Mutational analysis of a minibinder against a GmrSD C-terminal domain-containing protein

The target is a GmrSD restriction endonuclease C-terminal domain-containing protein from Lactobacillales, and the sequence used may represent a single domain of it.

Target sequence: MTESGVSNSILYVNEFLFSLEKGMDFNLNGNIDIEHIMPQSGLNRENIMSDAGLESQEEFRDYAEKLGNKILLESEINRGIGDAWFRTKRENTITSGHGYIGSKFPIAKSLVNYVNDTWTKTDIEVATEKAAKRIADFIFE

Starting binder, 84 residues: MSERDYSPSEFVAALRASGAGDVLEREMRELADRNPDDPEVREFRERVGGDPDDPEYVEALRELYGRRMARNFPEFERFLESRR

The two are predicted to dock like this:
């Protein structure tokens, strides 16, 4: 398996453990993508970086790849939301192909009701810490 | 389901590279400290004396973590199979 395959397994473990924590279910049917909540590229990159509170391209690339910024998402939904702002990604404001609200994956669905309309450096750090703790508990037990 | 194409150590290394490394090491250290009677924790402590400044500390902790991952990974694989 490639390095990306190992990295994908981490996200599957995280989704599995989150689903147990929340009592939610999901399946692996269809094409599945890795969604970057803070997009790693796109026409709005500078504005997204500024709104996230990131000051350099190096910091931006580092945060985009953190565990807390990556989730499973249906390929069709992922293509429909693209590099949109966080609020837009959550809501069903576009006809077919809904944002996170249309996803079967527990983590994406949990973001629909996220307390803030923004997704910042701090949000990524908190999500990374929560995921790491969840995985550490699973591995050690 | 097909066999894993990576080892527990490779999984741990990738997890650390994903930006979770410092948190993961902290959590694993704390779990080991709270479980001194666990046979694998005792082996870990015998190797490095519980000294975080030991030059082998990080590697010994990674090996403890890898053994735990290997033990629990079949449960995760069964979960994935049930969802396909």
């Amino acid at each position: 398996m490639t390095e990306s395959g190992v990295s994908n397994s981490i996200l599957y473990v995280n989704e599995f453990l989150f689903s147990l924590e929340k009592g939610m279910d999901f399946n692996l049917n269809g094409n599945i993508d890795i969604e970057h909540i803070m997009p790693q590229s796109g026409l709005n990159r500078e504005n997204i970086m500024s709104d996230a509170g990131l000051e350099s391209q190096e910091e931006f690339r580092d945060y985009a790849e953190k565990l807390g910024n990556k989730i499973l998402l249906e390929s069709e939904i992922n293509r429909g939301i693209g590099d949109a702002w966080f609020r837009t990604k959550r809501e069903n404001t576009i006809t077919s192909g809904h944002g996170y609200i249309g996803s079967k994956f527990p983590i994406a669905k949990s973001l629909v009701n996220y307390v803030n309309d923004t997704w910042t450096k701090t949000d990524i750090e908190v999500a990374t810490e929560k995921a790491a703790k969840r995985i550490a508990d699973f591995i050690f037990e | 389901m097909s066999e894993r194409d990576y080892s527990p150590s490779e999984f741990v290394a990738a997890l650390r590279a994903s930006g979770a490394g410092d948190v993961l090491e902290r959590e694993m250290r704390e779990l080991a400290d709270r479980n001194p009677d666990d046979p694998e924790v005792r082996e870990f402590r015998e190797r490095v004396g519980g000294d975080p400044d030991d030059p082998e500390y990080v590697e010994a902790l990674r090996e403890l973590y890898g053994r735990r991952m290997a033990r629990n990974f079949p449960e995760f694989e069964r979960f994935l199979e049930s969802r396909r």

The target site is largely helical and hydrophobic. It combines an N-terminal stretch (Val6 to Phe16) with a C-terminal one (Thr128 to Phe140), bordered by Leu67 and the loop carrying Phe26 and Leu28. All structures and outcomes are computed, and none has been tested experimentally. Each round mutates the best design so far, called the parent, and is compared with it. Mutations always refer to the binder.

Round 1. The binder carrying D5Y underperforms the parent in predicted binding. Asp5, in the binder's N-terminal loop, only grazes target Met1, whereas tyrosine packs against it. Binder Glu27 also comes near the like-charged target Glu129. That repulsion may outweigh a contact with a probably mobile chain end, and the starting design remains the parent.

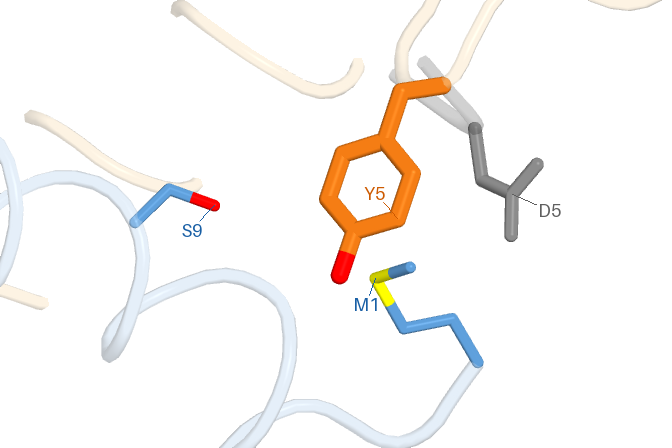
D5Y beside target Met1 and Ser9, with the old side chain in gray, the new one in orange and target residues in blue. Dashes in these pictures mark polar contacts in a single prediction; the text counts only contacts that most of the models share.

Round 2. Variant L24A+Y65I behaves as a compromised binder in the model. In binder helix 2, Leu24 rests on target Ala136, while alanine scarcely reaches Ala132 or Ala136. In helix 4, isoleucine retains the contact of Tyr65 with target Ile139, and binder Ala20 newly meets target Leu67. Lost hydrophobic bulk is a plausible cause, but either mutation could be responsible.

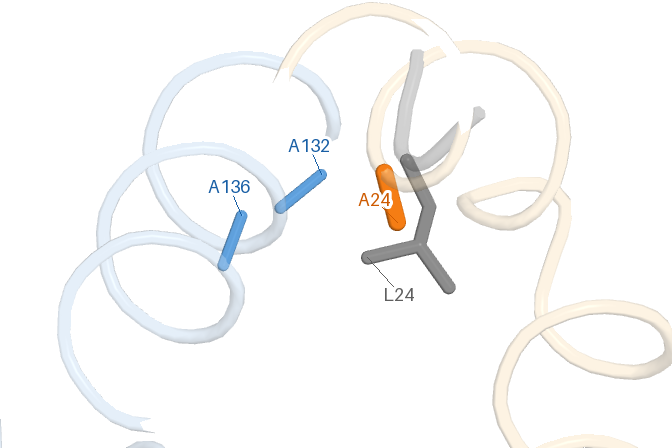
L24A with target Ala132 and Ala136.

Round 3. In the A32E+R83A variant, the predicted interaction is greatly weakened, and no reliable binding mode emerges. Binder Arg83, in helix 4, originally forms a salt bridge with target Asp25, hydrogen-bonds to the Phe26 backbone and contacts Leu28. Alanine cannot supply those side-chain interactions, while A32E puts a charge in helix 2 near the hydrophobic target Phe140. The two effects cannot be separated.

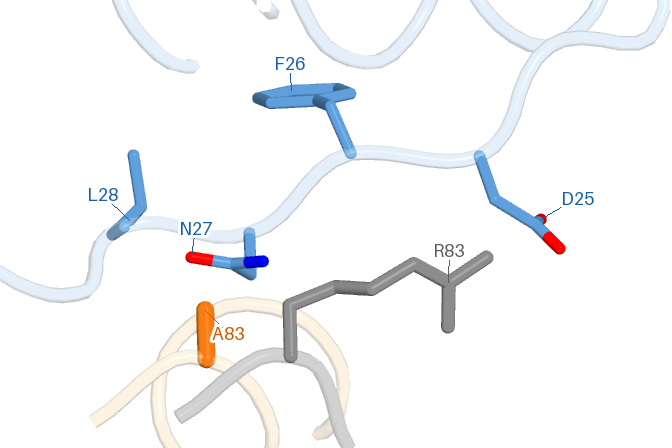
R83A with target Asp25, Phe26, Asn27 and Leu28.

Round 4. Carrying M69I, the binder is predicted to bind like the parent. Methionine and isoleucine at this helix 4 position both lie against target Ile139, and binder Ala14 gains a contact with target Ile10. Either hydrophobic shape seems adequate, and the mutation is not carried forward.

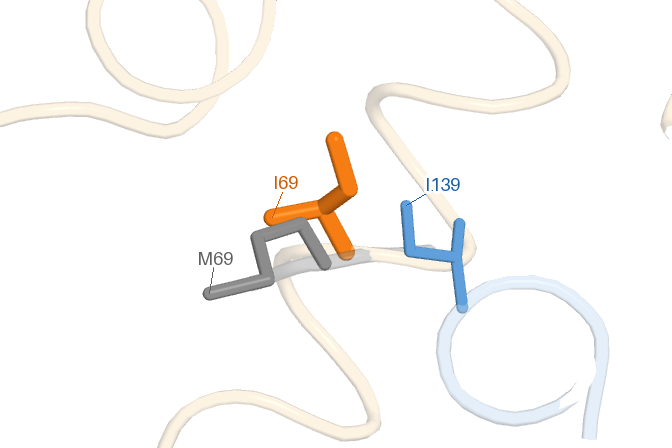
M69I with target Ile139.

Round 5. With the parent as the baseline, G19Y+F76E sharply lowers predicted affinity, leaving the binder's placement uncertain. In the parent, Phe76 of helix 4 covers target Tyr12, Val13 and Phe16, a nonpolar surface poorly suited to glutamate. Binder Gly19 sits in a loop close to target Lys66 and Thr128, where a tyrosine may not fit. Either change could disrupt the complex.

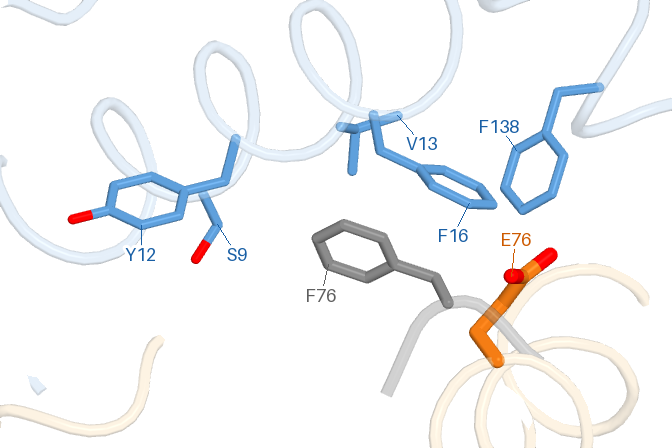
F76E, with the variant laid onto the parent's pose, near target Tyr12, Val13, Phe16 and Phe138.

Round 6. The binder carrying A20Y+V23T falls far short of the parent in predicted binding and finds no dependable pose. Both positions are in helix 2, where Ala20 lightly touches target Leu67, Thr128 and Ala132, and Val23 packs against Glu129 and Ala132. Tyrosine may crowd this junction, and threonine adds polarity to a packing position, but neither is tested alone.

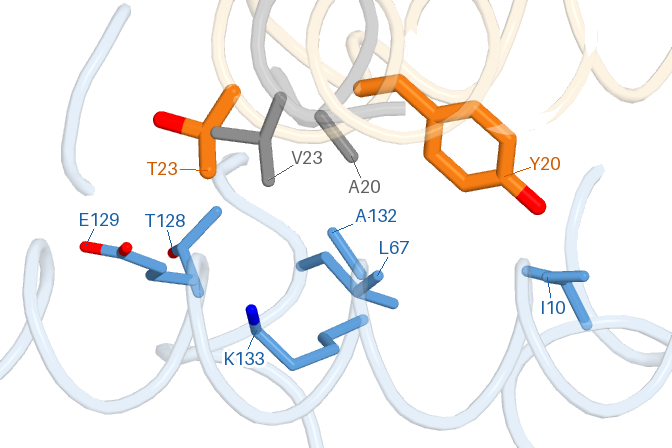
A20Y and V23T with target Leu67, Thr128, Glu129 and Ala132.

Round 7. Variant L24P+R68M is modelled as a severely compromised binder, with no trustworthy docking arrangement. Proline replaces the leucine that contacts target Ala136 and, lacking an amide hydrogen, probably distorts binder helix 2. R68M removes the charge from a helix 4 residue that lies along target Ile139 and Phe140. Helix disruption is a reasonable explanation, although R68M may contribute.

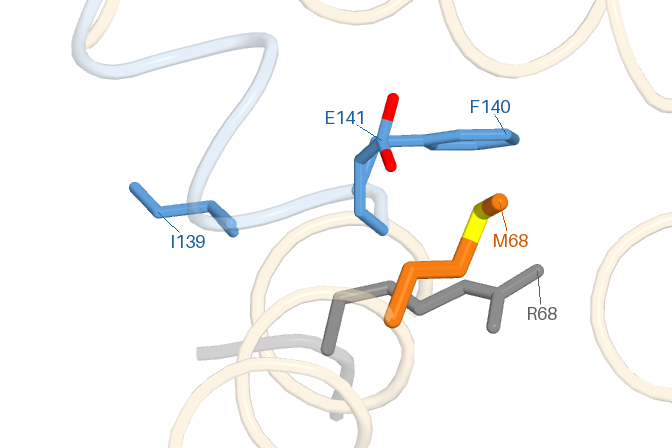
R68M, with the variant laid onto the parent's pose, near target Ile139, Phe140 and Glu141.

Round 8. In the S18M variant, the predicted interaction is greatly strengthened. Ser18, in binder helix 1, offers only a backbone-to-backbone hydrogen bond with target Leu67. Methionine preserves that bond and extends against target Ser7, Ile10, Lys66, Leu67 and Lys70, apparently filling space that serine leaves empty. Elsewhere, binder Phe73 gains target Ser9, Leu80 replaces Phe79 against target Phe26, Ala14 loosens from target Val6, and Asn72 loses its bond to the target Phe138 backbone. This variant becomes the parent.

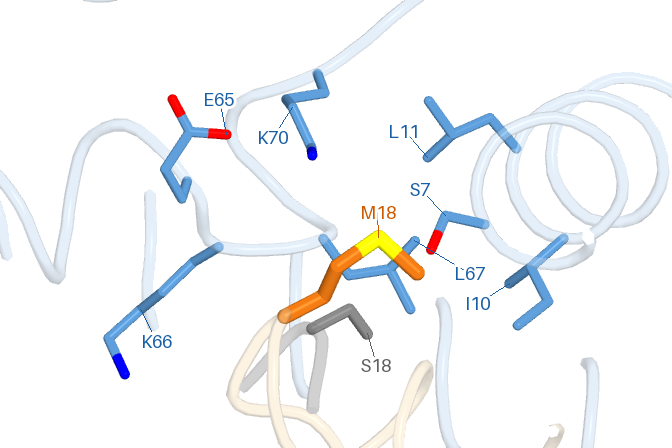
S18M with target Ser7, Ile10, Lys66, Leu67 and Lys70.

Round 9. Carrying M18S+R83L, the binder is predicted to bind far worse than the parent. Serine at position 18 keeps the backbone bond to target Leu67 but gives up the surrounding packing. Leu83 lies against target Phe26 in place of the arginine's hydrogen bond to its backbone. Given round 8, the reversion could account for much of the loss, so the cost of R83L is unknown.

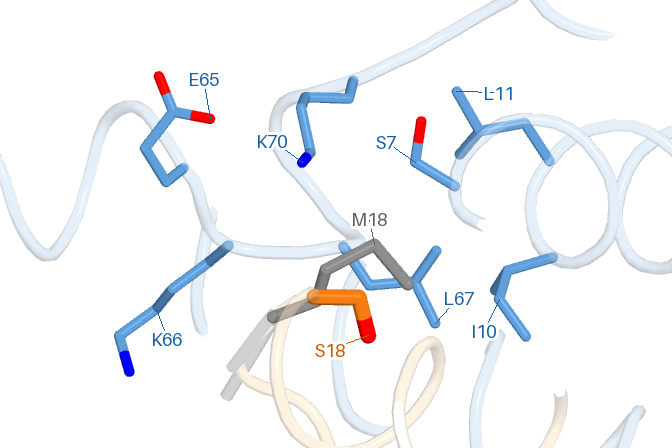
M18S with target Ser7, Ile10, Lys66, Leu67 and Lys70.

Round 10. Relative to the parent, L31V keeps predicted affinity near baseline. Leu31, in binder helix 2, packs against target Ala136 and Phe140, whereas the shorter valine only brushes Phe140 and Glu141. Close packing from this position therefore appears dispensable. The parent is unchanged.

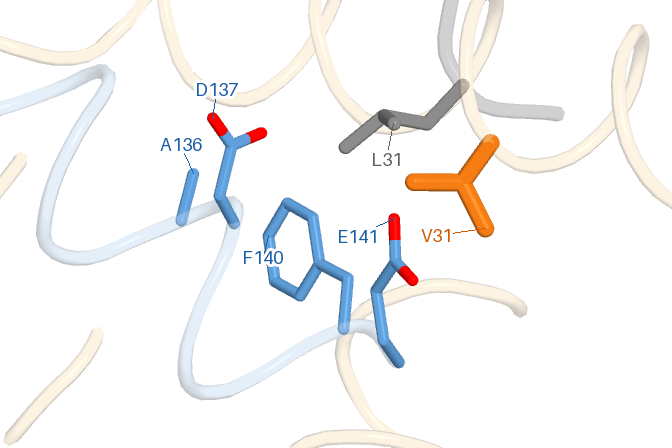
L31V with target Ala136, Phe140 and Glu141.

Round 11. The binder carrying L31P greatly underperforms the parent in predicted binding. Proline makes only slight contact with target Phe140, and new contacts of binder Tyr65 with target Ile139 and binder Arg83 with target Asp25 do not compensate. Because valine loses similar packing without penalty, the likelier cause is proline's disturbance of the helix 2 backbone.

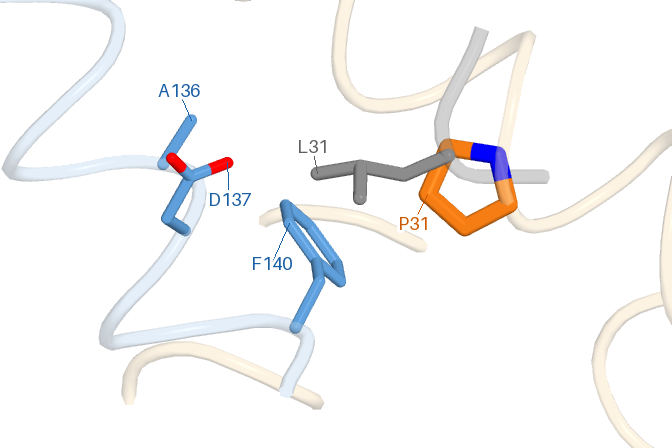
L31P with target Ala136, Asp137 and Phe140.

Round 12. Variant F79N behaves in the model as a binder roughly equivalent to the parent. Phe79, in binder helix 4, leans on target Phe16, while asparagine makes no persistent contact with the target. This aromatic pairing seems to add little, perhaps because binder Phe76 also covers Phe16. The mutation is not retained.

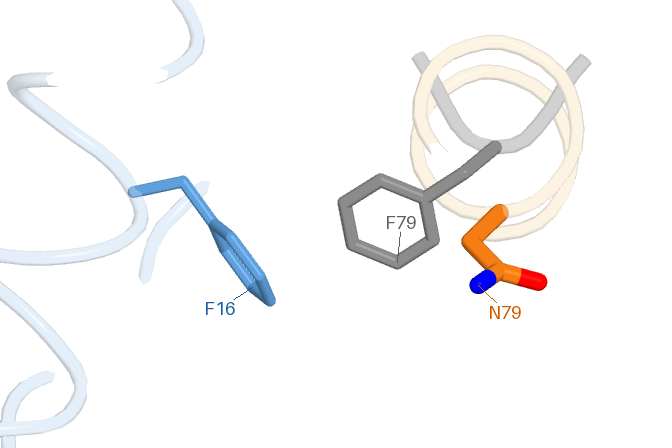
F79N with target Phe16.

Round 13. In the Y65F variant, the predicted interaction is weakened. Tyr65 of binder helix 4 is only marginally in contact with target Ile139 in this parent. Phenylalanine packs against it more fully, while binder Met18 loses touch with target Lys70. These contacts do not clearly explain the decline. The missing hydroxyl may help organize the binder itself.

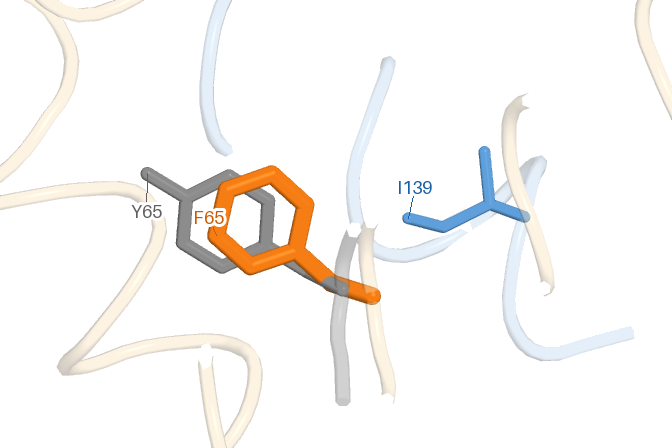
Y65F with target Ile139.

Round 14. Carrying M18Q, the binder is expected to bind about as well as the parent. Glutamine keeps the backbone bond to target Leu67, packs against Leu67 and Lys70, and adds a hydrogen bond to Lys70. That bond may offset the lost contacts with Ser7, Ile10 and Lys66, suggesting that a polar side chain can serve if it reaches far enough. Met18 stays in the parent.

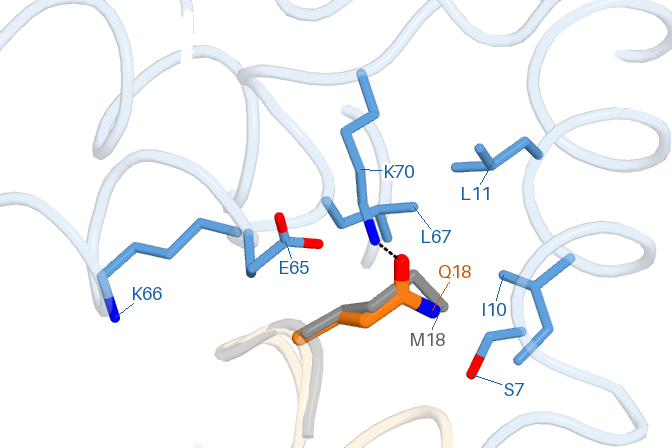
M18Q with target Ser7, Ile10, Lys66, Leu67 and Lys70.

Round 15. With the parent as the baseline, A14V+M18L leaves predicted affinity essentially unchanged. In binder helix 1, Val14 packs against target Val6 and Ser7, which alanine merely skims. Leu18 retains target Ile10 and Leu67, including the backbone bond, but covers less surface than methionine. Binder Asn35 and Val41 also release target Phe140. Gains and losses may cancel, and neither mutation is adopted.

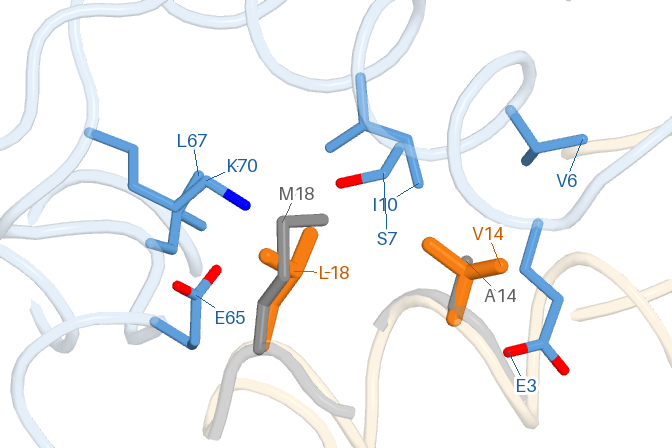
A14V and M18L with target Val6, Ser7, Ile10, Leu67 and Lys70.

Round 16. The binder carrying Y65F+R83Q underperforms the parent in predicted binding. Phe65 again meets target Ile139, while Gln83 loses the arginine's hydrogen bond to the target Phe26 backbone and forms no stable replacement. Binder Arg34 also approaches the like-charged target Lys133. Y65F alone gives a comparable decline, so no separate penalty can be assigned to R83Q.

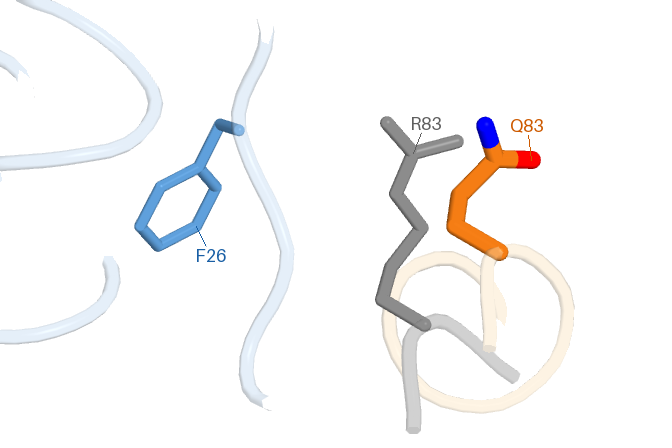
R83Q with target Phe26.

Round 17. Variant F76L is modelled as a binder on a par with the parent, although its pose shifts. Phe76 spans target Tyr12, Val13 and Phe16, whereas leucine contacts Val13 and Phe138. Binder Tyr6 and Phe11 gain packing on target Ser9, while binder Met28, Leu31 and Asn35 lose contacts with the target's C-terminal stretch. A smaller hydrophobic residue thus seems to be accommodated by repositioning. The parent keeps Phe76.

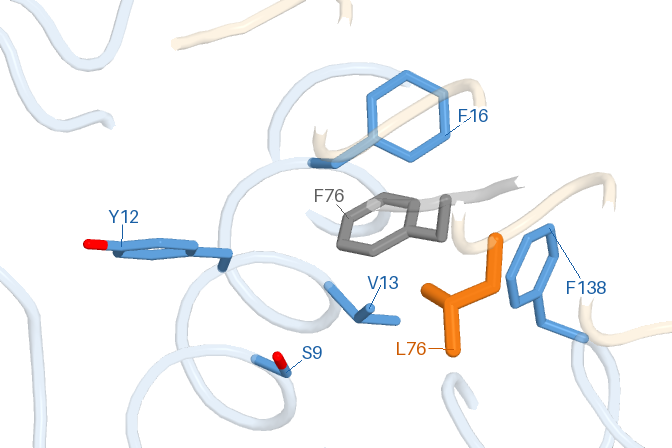
F76L with target Tyr12, Val13, Phe16 and Phe138.

Round 18. In the L31H+N72R variant, the predicted interaction is strengthened. His31 keeps the contact with target Phe140 but not Ala136. In binder helix 4, Asn72 hardly reaches target Ile139, whereas the longer arginine packs along Phe138 and Ile139 and hydrogen-bonds to the Phe138 backbone, whose carbonyl is a likely acceptor near the helix end. Binder Tyr6, Ala14 and Met69 also gain contacts with target Gly5, Val6 and Ile10, respectively. Neither mutation is isolated, so the gain belongs to the pair, and both enter the parent.

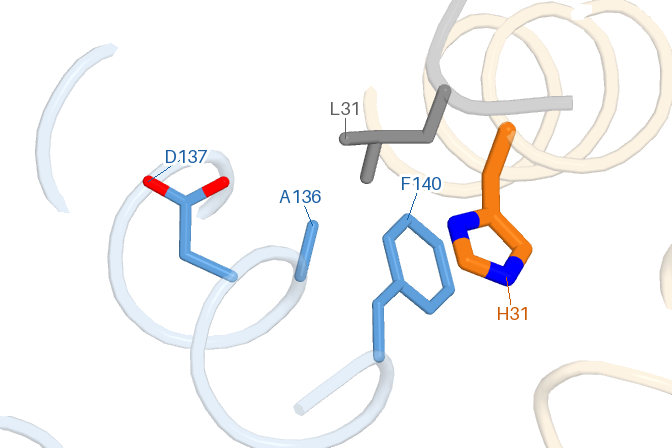
L31H with target Ala136, Asp137 and Phe140.

Round 19. Carrying E77L, the binder is predicted to bind like the parent. Glu77, in binder helix 4, hydrogen-bonds to target Ser9, while leucine packs against Ser9 and Tyr12. Polar and nonpolar contacts appear to trade about evenly here, and Glu77 is kept.

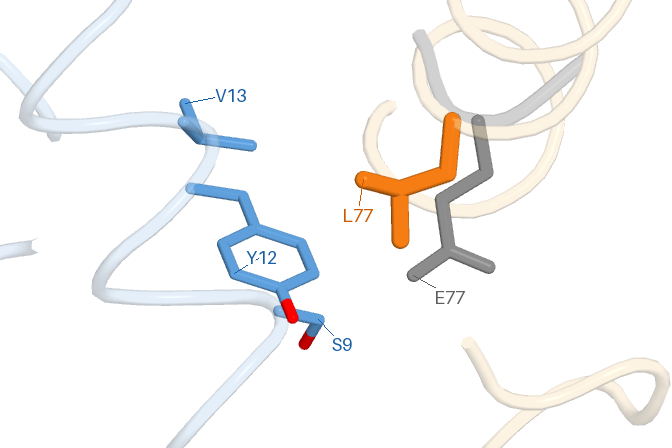
E77L with target Ser9, Tyr12 and Val13.

The best design overall is the round 18 variant, which carries S18M+L31H+N72R. Its modelled interface is confident, and it is predicted to bind far better than the starting design.

Final sequence: MSERDYSPSEFVAALRAMGAGDVLEREMREHADRNPDDPEVREFRERVGGDPDDPEYVEALRELYGRRMARRFPEFERFLESRR

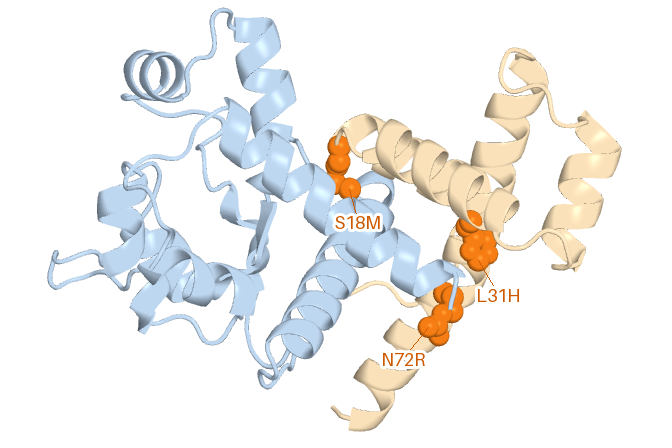
The whole final complex, with the target in pale blue, the binder in pale orange and the side chains that differ from the start as orange spheres.

For this target, the predictions most clearly favor a side chain longer than serine at binder position 18, reaching toward target Ile10, Leu67 and Lys70 while the backbone bonds to Leu67. Methionine serves, glutamine is comparable, and so is leucine when accompanied by Val14. At the target's C-terminal stretch, they favor His31 and Arg72 together, which contact Phe140 and the Phe138 backbone, respectively.

The rest of the modelled interface is mainly hydrophobic. Binder Phe11, Leu15, Met69, Phe73 and Phe76 cover the surface around target Ile10, Val13 and Ile139, while Val23, Leu24 and Met28 follow Ala132, Ala136 and Phe140. Binder Arg26 adds a salt bridge to target Glu129. Several of these positions are never varied, so their importance is inferred from contacts alone. Positions 69 and 76 accept another hydrophobic residue, and positions 77 and 79 tolerate a change in polarity.

The predictions argue against proline in helix 2, serine at position 18, tyrosine at position 5 and removal of the Tyr65 hydroxyl, and they show that an added contact need not improve a design. Bulky residues at positions 19 and 20, threonine at 23, alanine at 24, glutamate at 32 or 76, and replacement of Arg68 or Arg83 also warrant caution, although each is seen only alongside a second mutation.